Mutations in a minibinder against GDP-perosamine N-acetyltransferase

The target was GDP-perosamine N-acetyltransferase from Escherichia coli O157:H7.

Target sequence: MNLYGIFGAGSYGRETIPILNQQIKQECGSDYALVFVDDVLAGKKVNGFEVLSTNCFLKAPYLKKYFNVAIANDKIRQRVSESILLHGVEPITIKHPNSVVYDHTMIGSGAIISPFVTISTNTHIGRFFHANIYSYVAHDCQIGDYVTFAPGAKCNGYVVIEDNAYIGSGAVIKQGVPNRPLIIGAGAIIGMGAVVTKSVPAGITVCGNPAREMKRSPTSI

Starting binder sequence: DVYRRFAEAYAEFFRRFSPDSPEYTPARRARRRRATRRFLDEFGEEGDDDDEAELDRIIAELLA

Folding the sequences together gives this model.
Amino acid sequence: MNLYGIFGAGSYGRETIPILNQQIKQECGSDYALVFVDDVLAGKKVNGFEVLSTNCFLKAPYLKKYFNVAIANDKIRQRVSESILLHGVEPITIKHPNSVVYDHTMIGSGAIISPFVTISTNTHIGRFFHANIYSYVAHDCQIGDYVTFAPGAKCNGYVVIEDNAYIGSGAVIKQGVPNRPLIIGAGAIIGMGAVVTKSVPAGITVCGNPAREMKRSPTSI
Amino acid sequence: DVYRRFAEAYAEFFRRFSPDSPEYTPARRARRRRATRRFLDEFGEEGDDDDEAELDRIIAELLA
């Protein structure tokens, strides 16, 4: 019997766990355990699933353990993922049956692919990728680790998105060309509804149409 | 041009290393991030520069 844990018993975890439950049942039948892992809610039940602490999950005497991290914050997701990987727990990708992933596309382990997501051909995606509902990744994209697509985010073809970038709800990233991809630098934040027409440097937040660098708001003083 | 050469090197990186490959180590991921950051800082959309030596160093770091 194998143990599967979804880290995070909040709203994203509650949306994700039924997808994983159906996925495991189809692949392995009924001989498994599926739980939330959440140190704040440990000992409770959430939507009929037990919630374990991290320590209890890691110590549980199962033949093999699998995990995914249903936490949208990339820094928290990365910290949790790296810690659990060090314990030899295998990450598993969660893919809703109403999503479409084309041939010739690679997605690293630990992804969450929500309903009505399309990931097109010849695209390479790193580990612990989140594609929320109605988002898409077009052809010939190269996406790093811990990247987050909020609902309806739209990445057109020939785009590079580096580690930890955040693509806001309903944002649109303009198509690059084969010899000149549009590059979203590591940790960049694309604001909700932004229309990105140029590469974005690492760590920079852009917003608007066309998207422009958003200066950090002054403090109240 | 510098964008074409970088795009080719970046694609080569992913041809060599699948996302879950044991050879795709934390160090290689960090080198990729640094190489991309240096490329954007040096050759960003408005600052196209023909510094071939710096591009060579960036690509060498990326593919190391």

All structures and effects on binding reported here were computed, and none was measured in an experiment.

1. F14M, in the binder's first helix, had no appreciable predicted effect. F14 had rested against target H124 and Q142, whereas methionine reached only H124. Elsewhere, binder Y3 gained contact with target P181 and I183. A flexible hydrophobic side chain apparently could stand in for the ring, but the starting design remained the running best.

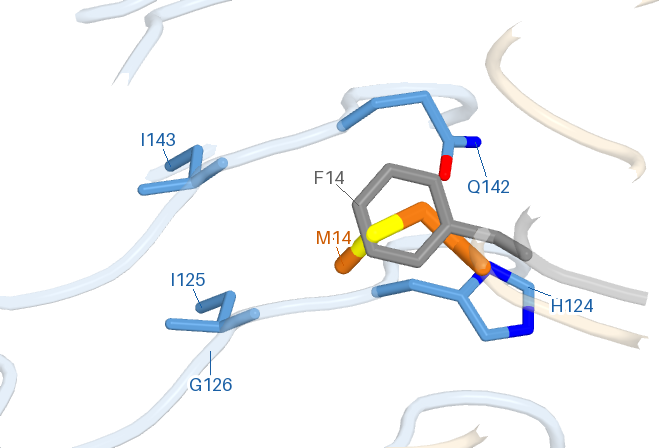
F14M near target H124 and Q142, with the old side chain in gray, the new one in orange and target residues in blue. Each close-up shows one of several predicted models, with close polar atoms joined by dashes; only those that persist from model to model count as bonds in the text.

2. Y3F, near the start of the first helix, gave a large predicted loss. Y3 had lain against target R180, and with phenylalanine the binder could not be placed reliably. Only a hydroxyl was removed, which suggested that a polar group on the ring mattered, although no hydrogen bond had been modelled for it.

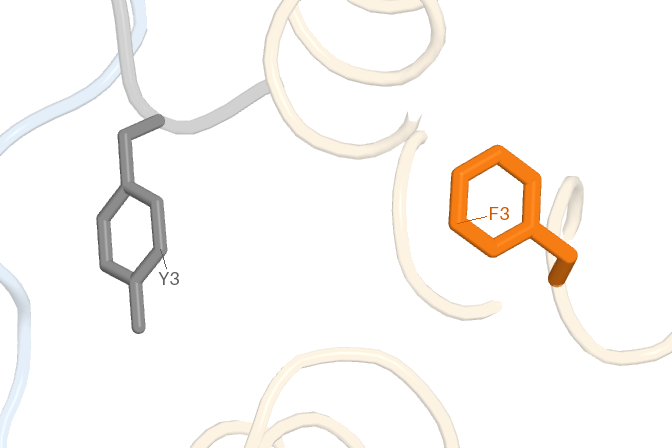
Y3F, with the previous binder superimposed on the candidate's pose.

3. F14R/E45I was expected to hurt binding greatly. Binder F14 had contacted target H124 and Q142, while the loop residue E45 had lain against target K198 and hydrogen-bonded to S199. The candidate's binding position was uncertain. Isoleucine cannot form side-chain hydrogen bonds, and arginine put a charge in place of a nonpolar ring, so either mutation could have been responsible.

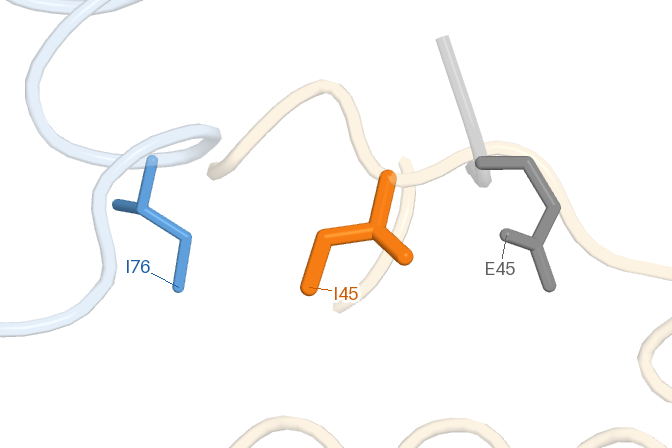
E45I and target I76, with the previous binder overlaid on the candidate's pose.

4. The predicted effect of R4L/R37L was strongly negative. In the first helix, R4 had touched target N179 and shared a backbone hydrogen bond with it; in the second, R37 had touched target A202. No dependable complex emerged. The leucines removed positive charge and may have left hydrophobic surface exposed, but their effects could not be separated.

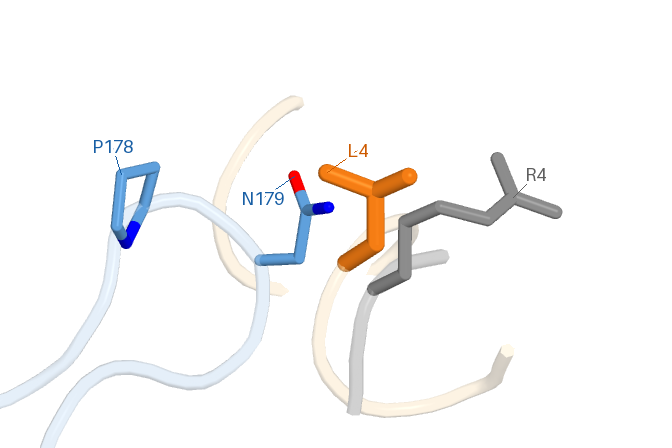
R4L beside target P178 and N179.

5. Y3W/S18P produced a large predicted loss. Binder Y3 had contacted target R180, and the loop residue S18 had only grazed target M106. Tryptophan enlarged the ring, and proline restricted the backbone just before binder P19 and D20, which met target G108 and nearby residues. With the new pose uncertain, neither mutation could be singled out.

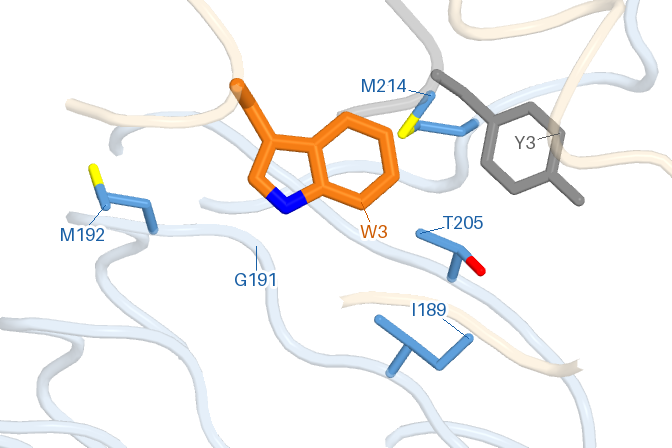
Y3W with target I189, M192, T205 and M214, the previous binder being superimposed on the candidate's pose.

6. Y3W/R33V/E46D was expected to hurt substantially. Besides altering the ring next to target R180, it removed the second-helix arginine that had formed a salt bridge with target D163 and touched A186. Binder E46, in a loop, had no lasting target contact. Valine cannot replace a salt bridge and is less suited to helices, but the model was too uncertain to establish a cause.

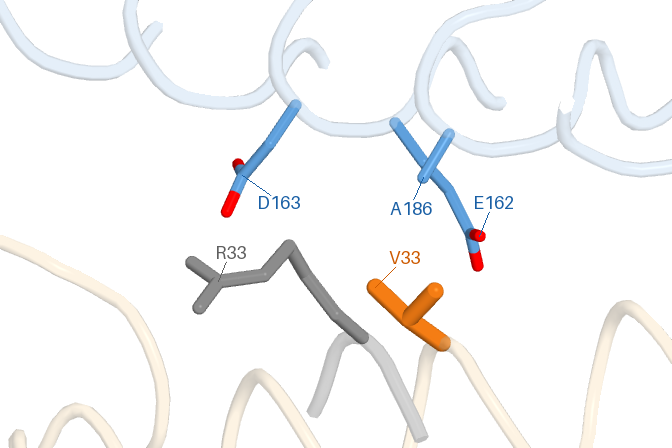
R33V near target E162, D163 and A186.

7. For L40Y/E45I, the predicted effect was strongly negative, and the starting design remained the running best. L40, in the second helix, had made a hydrophobic contact with target I183, and binder E45 had hydrogen-bonded to target S199. The candidate found no convincing placement. Crowding by tyrosine and the loss of glutamate's polar contacts were both plausible causes.

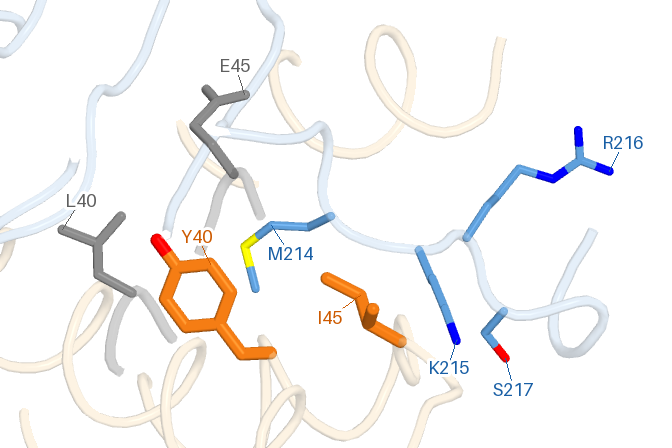
L40Y/E45I and target M214, K215, R216 and S217, with the previous binder overlaid on the candidate's pose.

8. Y24R/E42R/R57A gave a predicted gain and became the running best. In the binder's loop, Y24 had only brushed target D145, whereas R24 formed a salt bridge with it. Binder R29 also gained packing against target D145 and a salt bridge with D163. Positions 42 and 57, in the second and third helices, had no persistent target contact before or after. Better charge pairing with this acidic patch was a plausible explanation, although no mutation was isolated.

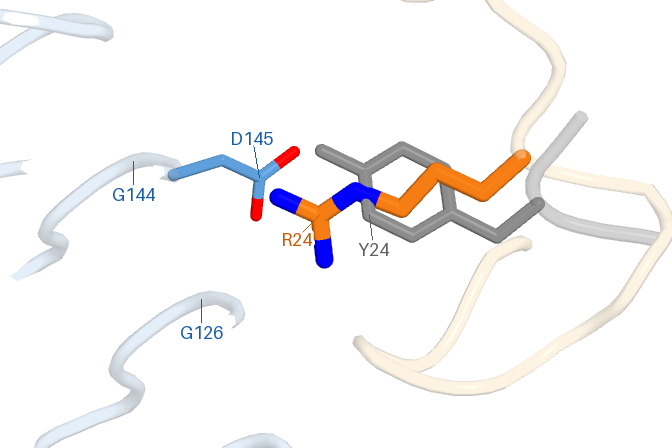
Y24R near target G126, G144 and D145.

9. R4N/A11N/R32V, made on the new running best, was expected to hurt greatly. In the first helix, R4 had contacted target N179 and A11 had lightly touched target Q142. In the second, R32 had formed salt bridges with target E162 and D163. Losing that charge pairing may have mattered, but the complex was too poorly defined to apportion the effect.

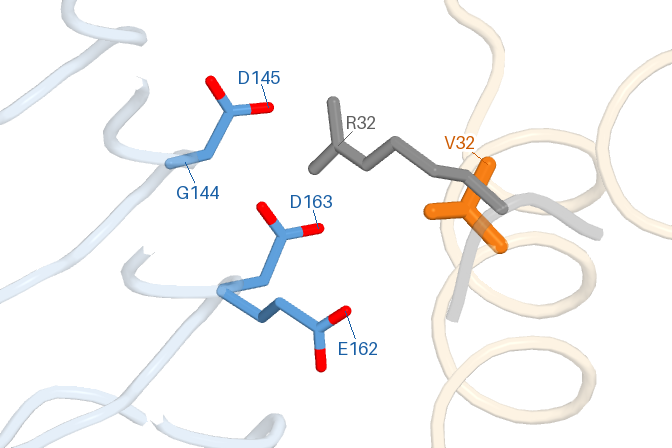
R32V near target D145, E162 and D163.

10. Y3T brought a large predicted loss. Threonine kept the contact with target R180 and added a hydrogen bond to the backbone of target N179, while binder R29 gained packing against target D163 and a hydrogen bond to N164. These contacts did not explain the result. A small, branched side chain may have covered this target loop less well than tyrosine.

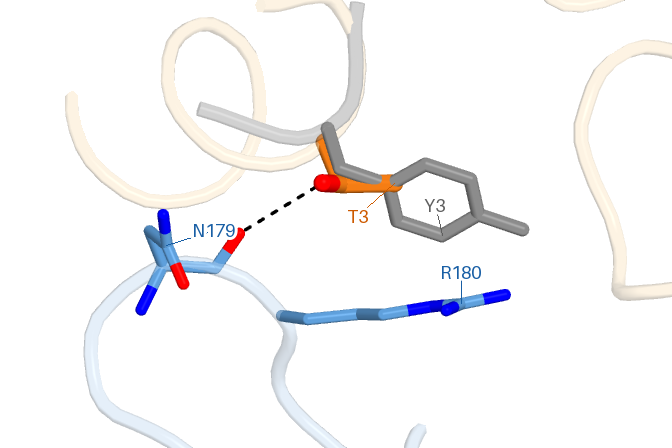
Y3T beside target N179 and R180.

11. The predicted effect of R29Y/R33K/F39K, all in the second helix, was strongly negative. R29 had formed salt bridges with target E82, D145 and D163, despite lying near the positive target R127. Binder R33 had paired with target D163, and binder F39 had rested on target I183. No reliable pose was obtained. Removing a charge from the acidic patch and adding one beside a hydrophobic residue could both have contributed.

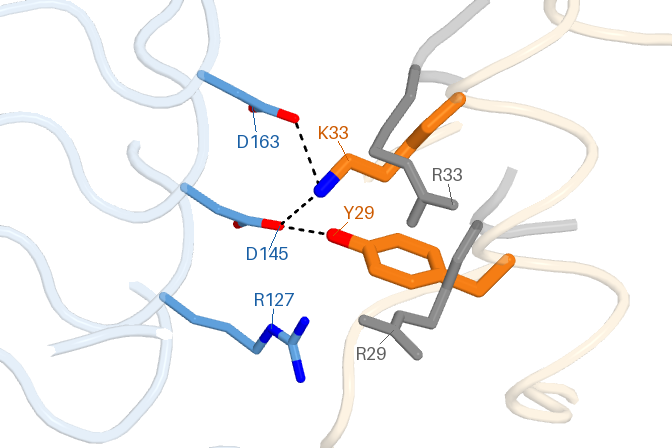
R29Y/R33K and target R127, D145 and D163, with the previous binder superimposed on the candidate's pose.

12. F6I/A7M/R24K led to a large predicted loss. The first-helix residues F6 and A7 had sat against target I183 and P181, respectively, and binder R24 had paired with target D145. Lysine preserved the charge, but isoleucine changed the packing shape and methionine needed more room than alanine. A poorer fit was possible, though the candidate's uncertain placement left this unresolved.

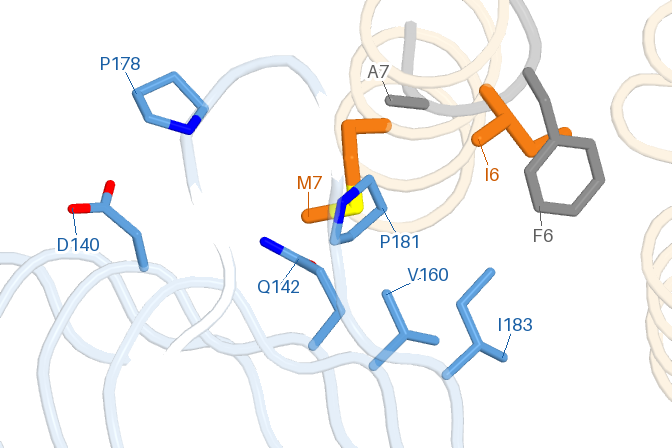
F6I/A7M near target V160, P178, P181 and I183.

13. R24Y/F43Y was predicted to be roughly neutral and was not carried forward. The restored Y24 exchanged the salt bridge for a hydrogen bond to target D145 and lay against target R127 and D145. Position 43, in the second helix, made no regular target contact with either ring. Among other shifts, binder R29 lost its salt bridge with target D163, while binder E46 gained one with target K198. These changes may have balanced, and a charge at position 24 appeared dispensable in this setting.

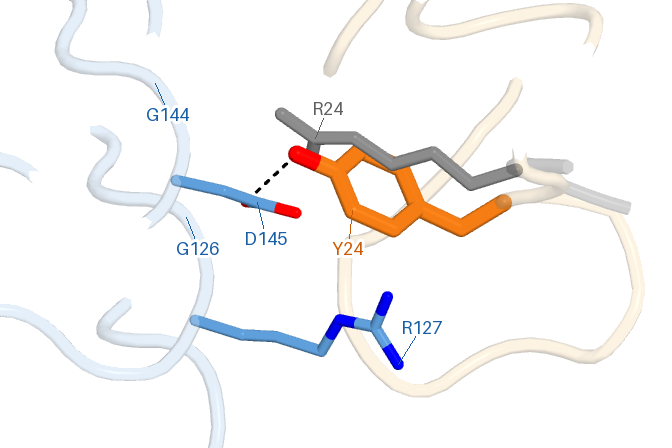
R24Y near target R127, G144 and D145.

14. R24N was expected to hurt binding. The shorter, neutral asparagine gave up the salt bridge with target D145 and held no stable target contact. Binder R29 also lost its packing against target D145 and its salt bridge with D163. New contacts from binder Y3 to target P181 and I183, and from binder S18 to target M106, apparently did not compensate. Unlike arginine or tyrosine, asparagine seemed to lack the necessary reach.

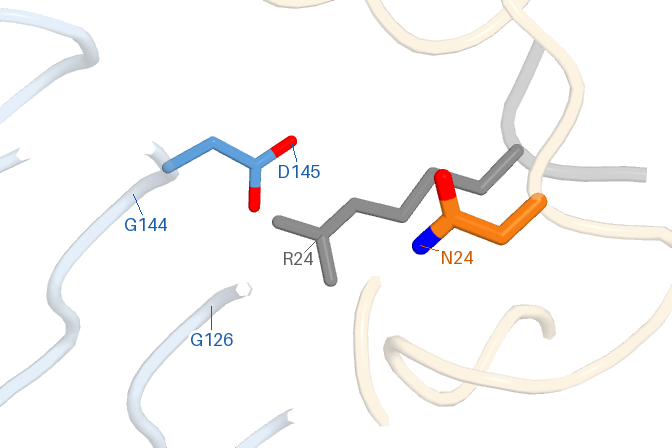
R24N with target G126, G144 and D145.

15. With R24D, the predicted loss was large. The arginine that had paired with target D145 became a short acidic residue, and the binder no longer had a well-defined position. Repulsion between the carboxylates would explain why aspartate fared worse than the similarly sized asparagine.

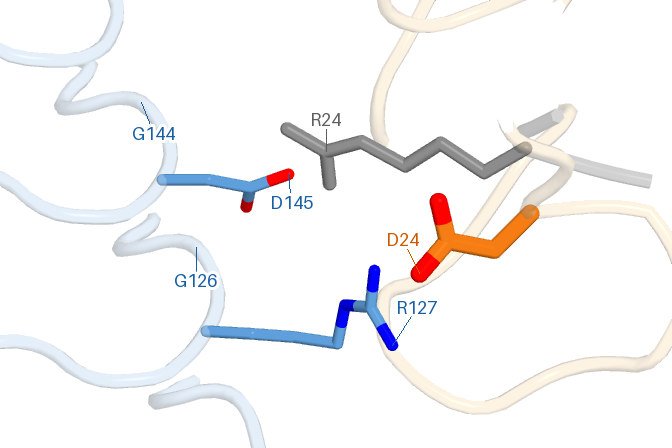
R24D near target G126, R127 and D145.

16. L40Y alone had a strongly negative predicted effect. Leucine had rested against target I183, and no trustworthy pose was found with tyrosine. The site probably suited a compact aliphatic side chain better than a long ring with a polar tip. This mutation might therefore have been enough to cause the loss in candidate 7, although the background differed.

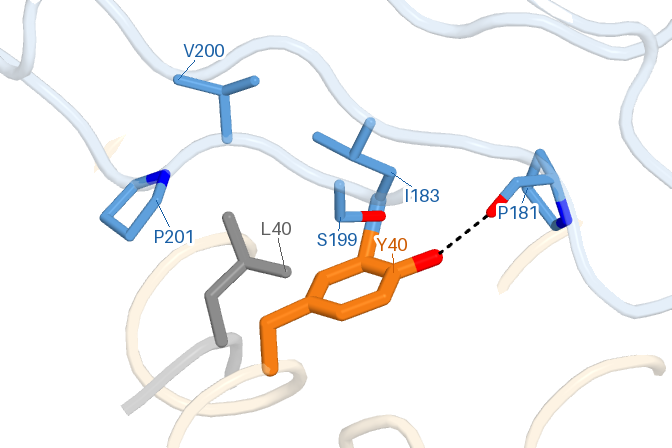
L40Y near target P181, I183, S199 and V200.

17. Y3W alone gave a large predicted gain and became the running best. Where tyrosine had contacted target R180, tryptophan lay against R180, P181 and I183. Its broad indole probably covered this surface more fully, while retaining a polar ring group that phenylalanine lacked. Y3W had also been present in candidates 5 and 6, so those losses likely reflected the accompanying mutations or the absence of Y24R/E42R/R57A.

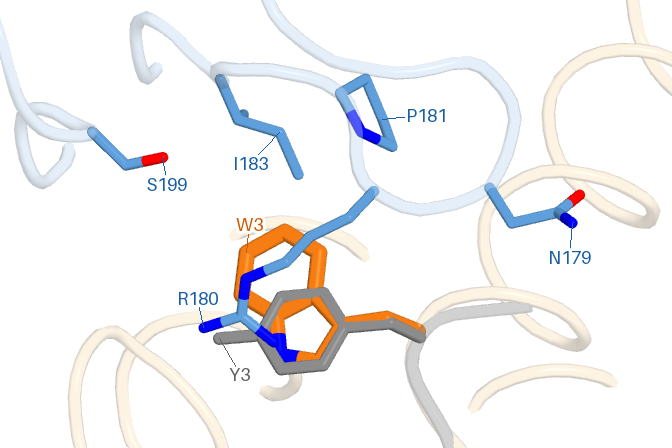
Y3W near target N179, R180, P181 and I183.

18. F14S/R37V was expected to help slightly, and both mutations joined the running best. F14 had contacted target H124, Q142 and I143; serine stayed against H124 and hydrogen-bonded to Q142. Binder position 37 only skimmed target A202 with either residue. Packing was lost between binder R33 and target D163, and between binder F39 and target I183. The hydrogen bond may have offset the reduced packing, but the small gain could not be assigned to either mutation.

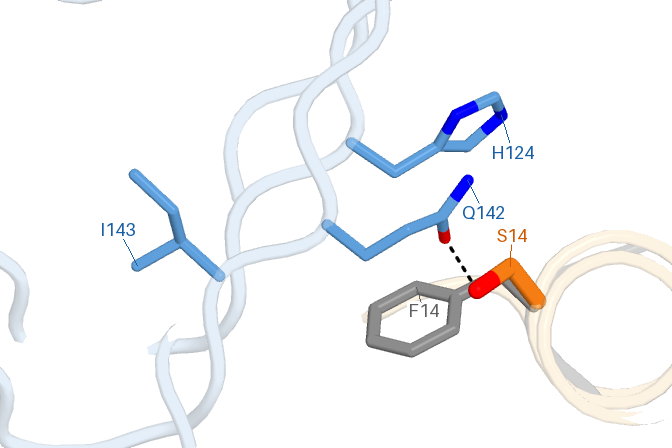
F14S beside target H124, Q142 and I143.

19. R4T left predicted binding essentially unchanged and was not retained. Threonine kept both the packing and the backbone-to-backbone hydrogen bond with target N179, consistent with an interaction that did not need arginine's charge. Elsewhere, binder D20 traded its salt bridge with target R127 for a packing contact, and binder R29 came near that same positive residue, at no evident net cost.

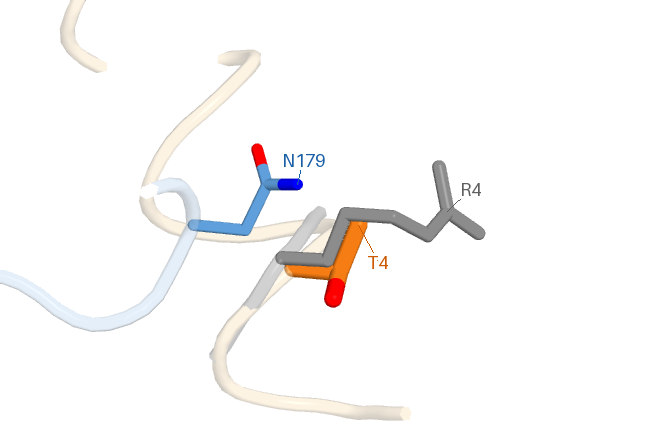
R4T beside target N179.

The best design overall was candidate 18, which carried Y3W/F14S/Y24R/R37V/E42R/R57A. It showed a large predicted gain over the starting design, and its interface was modelled with confidence.

Final binder sequence: DVWRRFAEAYAEFSRRFSPDSPERTPARRARRRRATVRFLDRFGEEGDDDDEAELDAIIAELLA

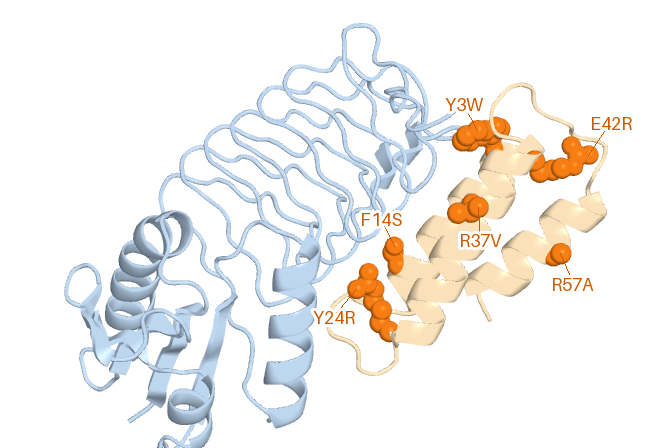
The final complex, with the target in pale blue, the binder in pale orange and side chains that differ from the start as orange spheres.

The predictions favored a binder that covered target R180, P181 and I183 with mostly hydrophobic side chains. Tryptophan at binder position 3 gave the only gain traced to a single mutation, whereas phenylalanine and threonine were strongly disfavored there. Binder F6, A7 and L40 completed this patch, and leucine was much preferred to tyrosine at position 40.

At the acidic patch of target D145, E162 and D163, the predictions favored long basic side chains and hydrogen-bond donors. Binder R24, R29 and R32 supplied salt bridges, while binder Y10 and T36 hydrogen-bonded to target E162. Position 24 appeared to need enough length to reach target D145: arginine served, as did tyrosine alongside F43Y, but asparagine and especially aspartate were residues to avoid. Candidates that replaced binder R29, R32, R33 or E45 also showed large predicted losses, though always in combination with other mutations.

Binder P19 and D20, which were never varied, held the loop against target G108, S109 and R127 in the model. The predictions allowed more freedom at binder position 4, where arginine or threonine kept the backbone hydrogen bond, and at position 14, which accepted phenylalanine, methionine or, together with R37V, a serine that hydrogen-bonded to target Q142.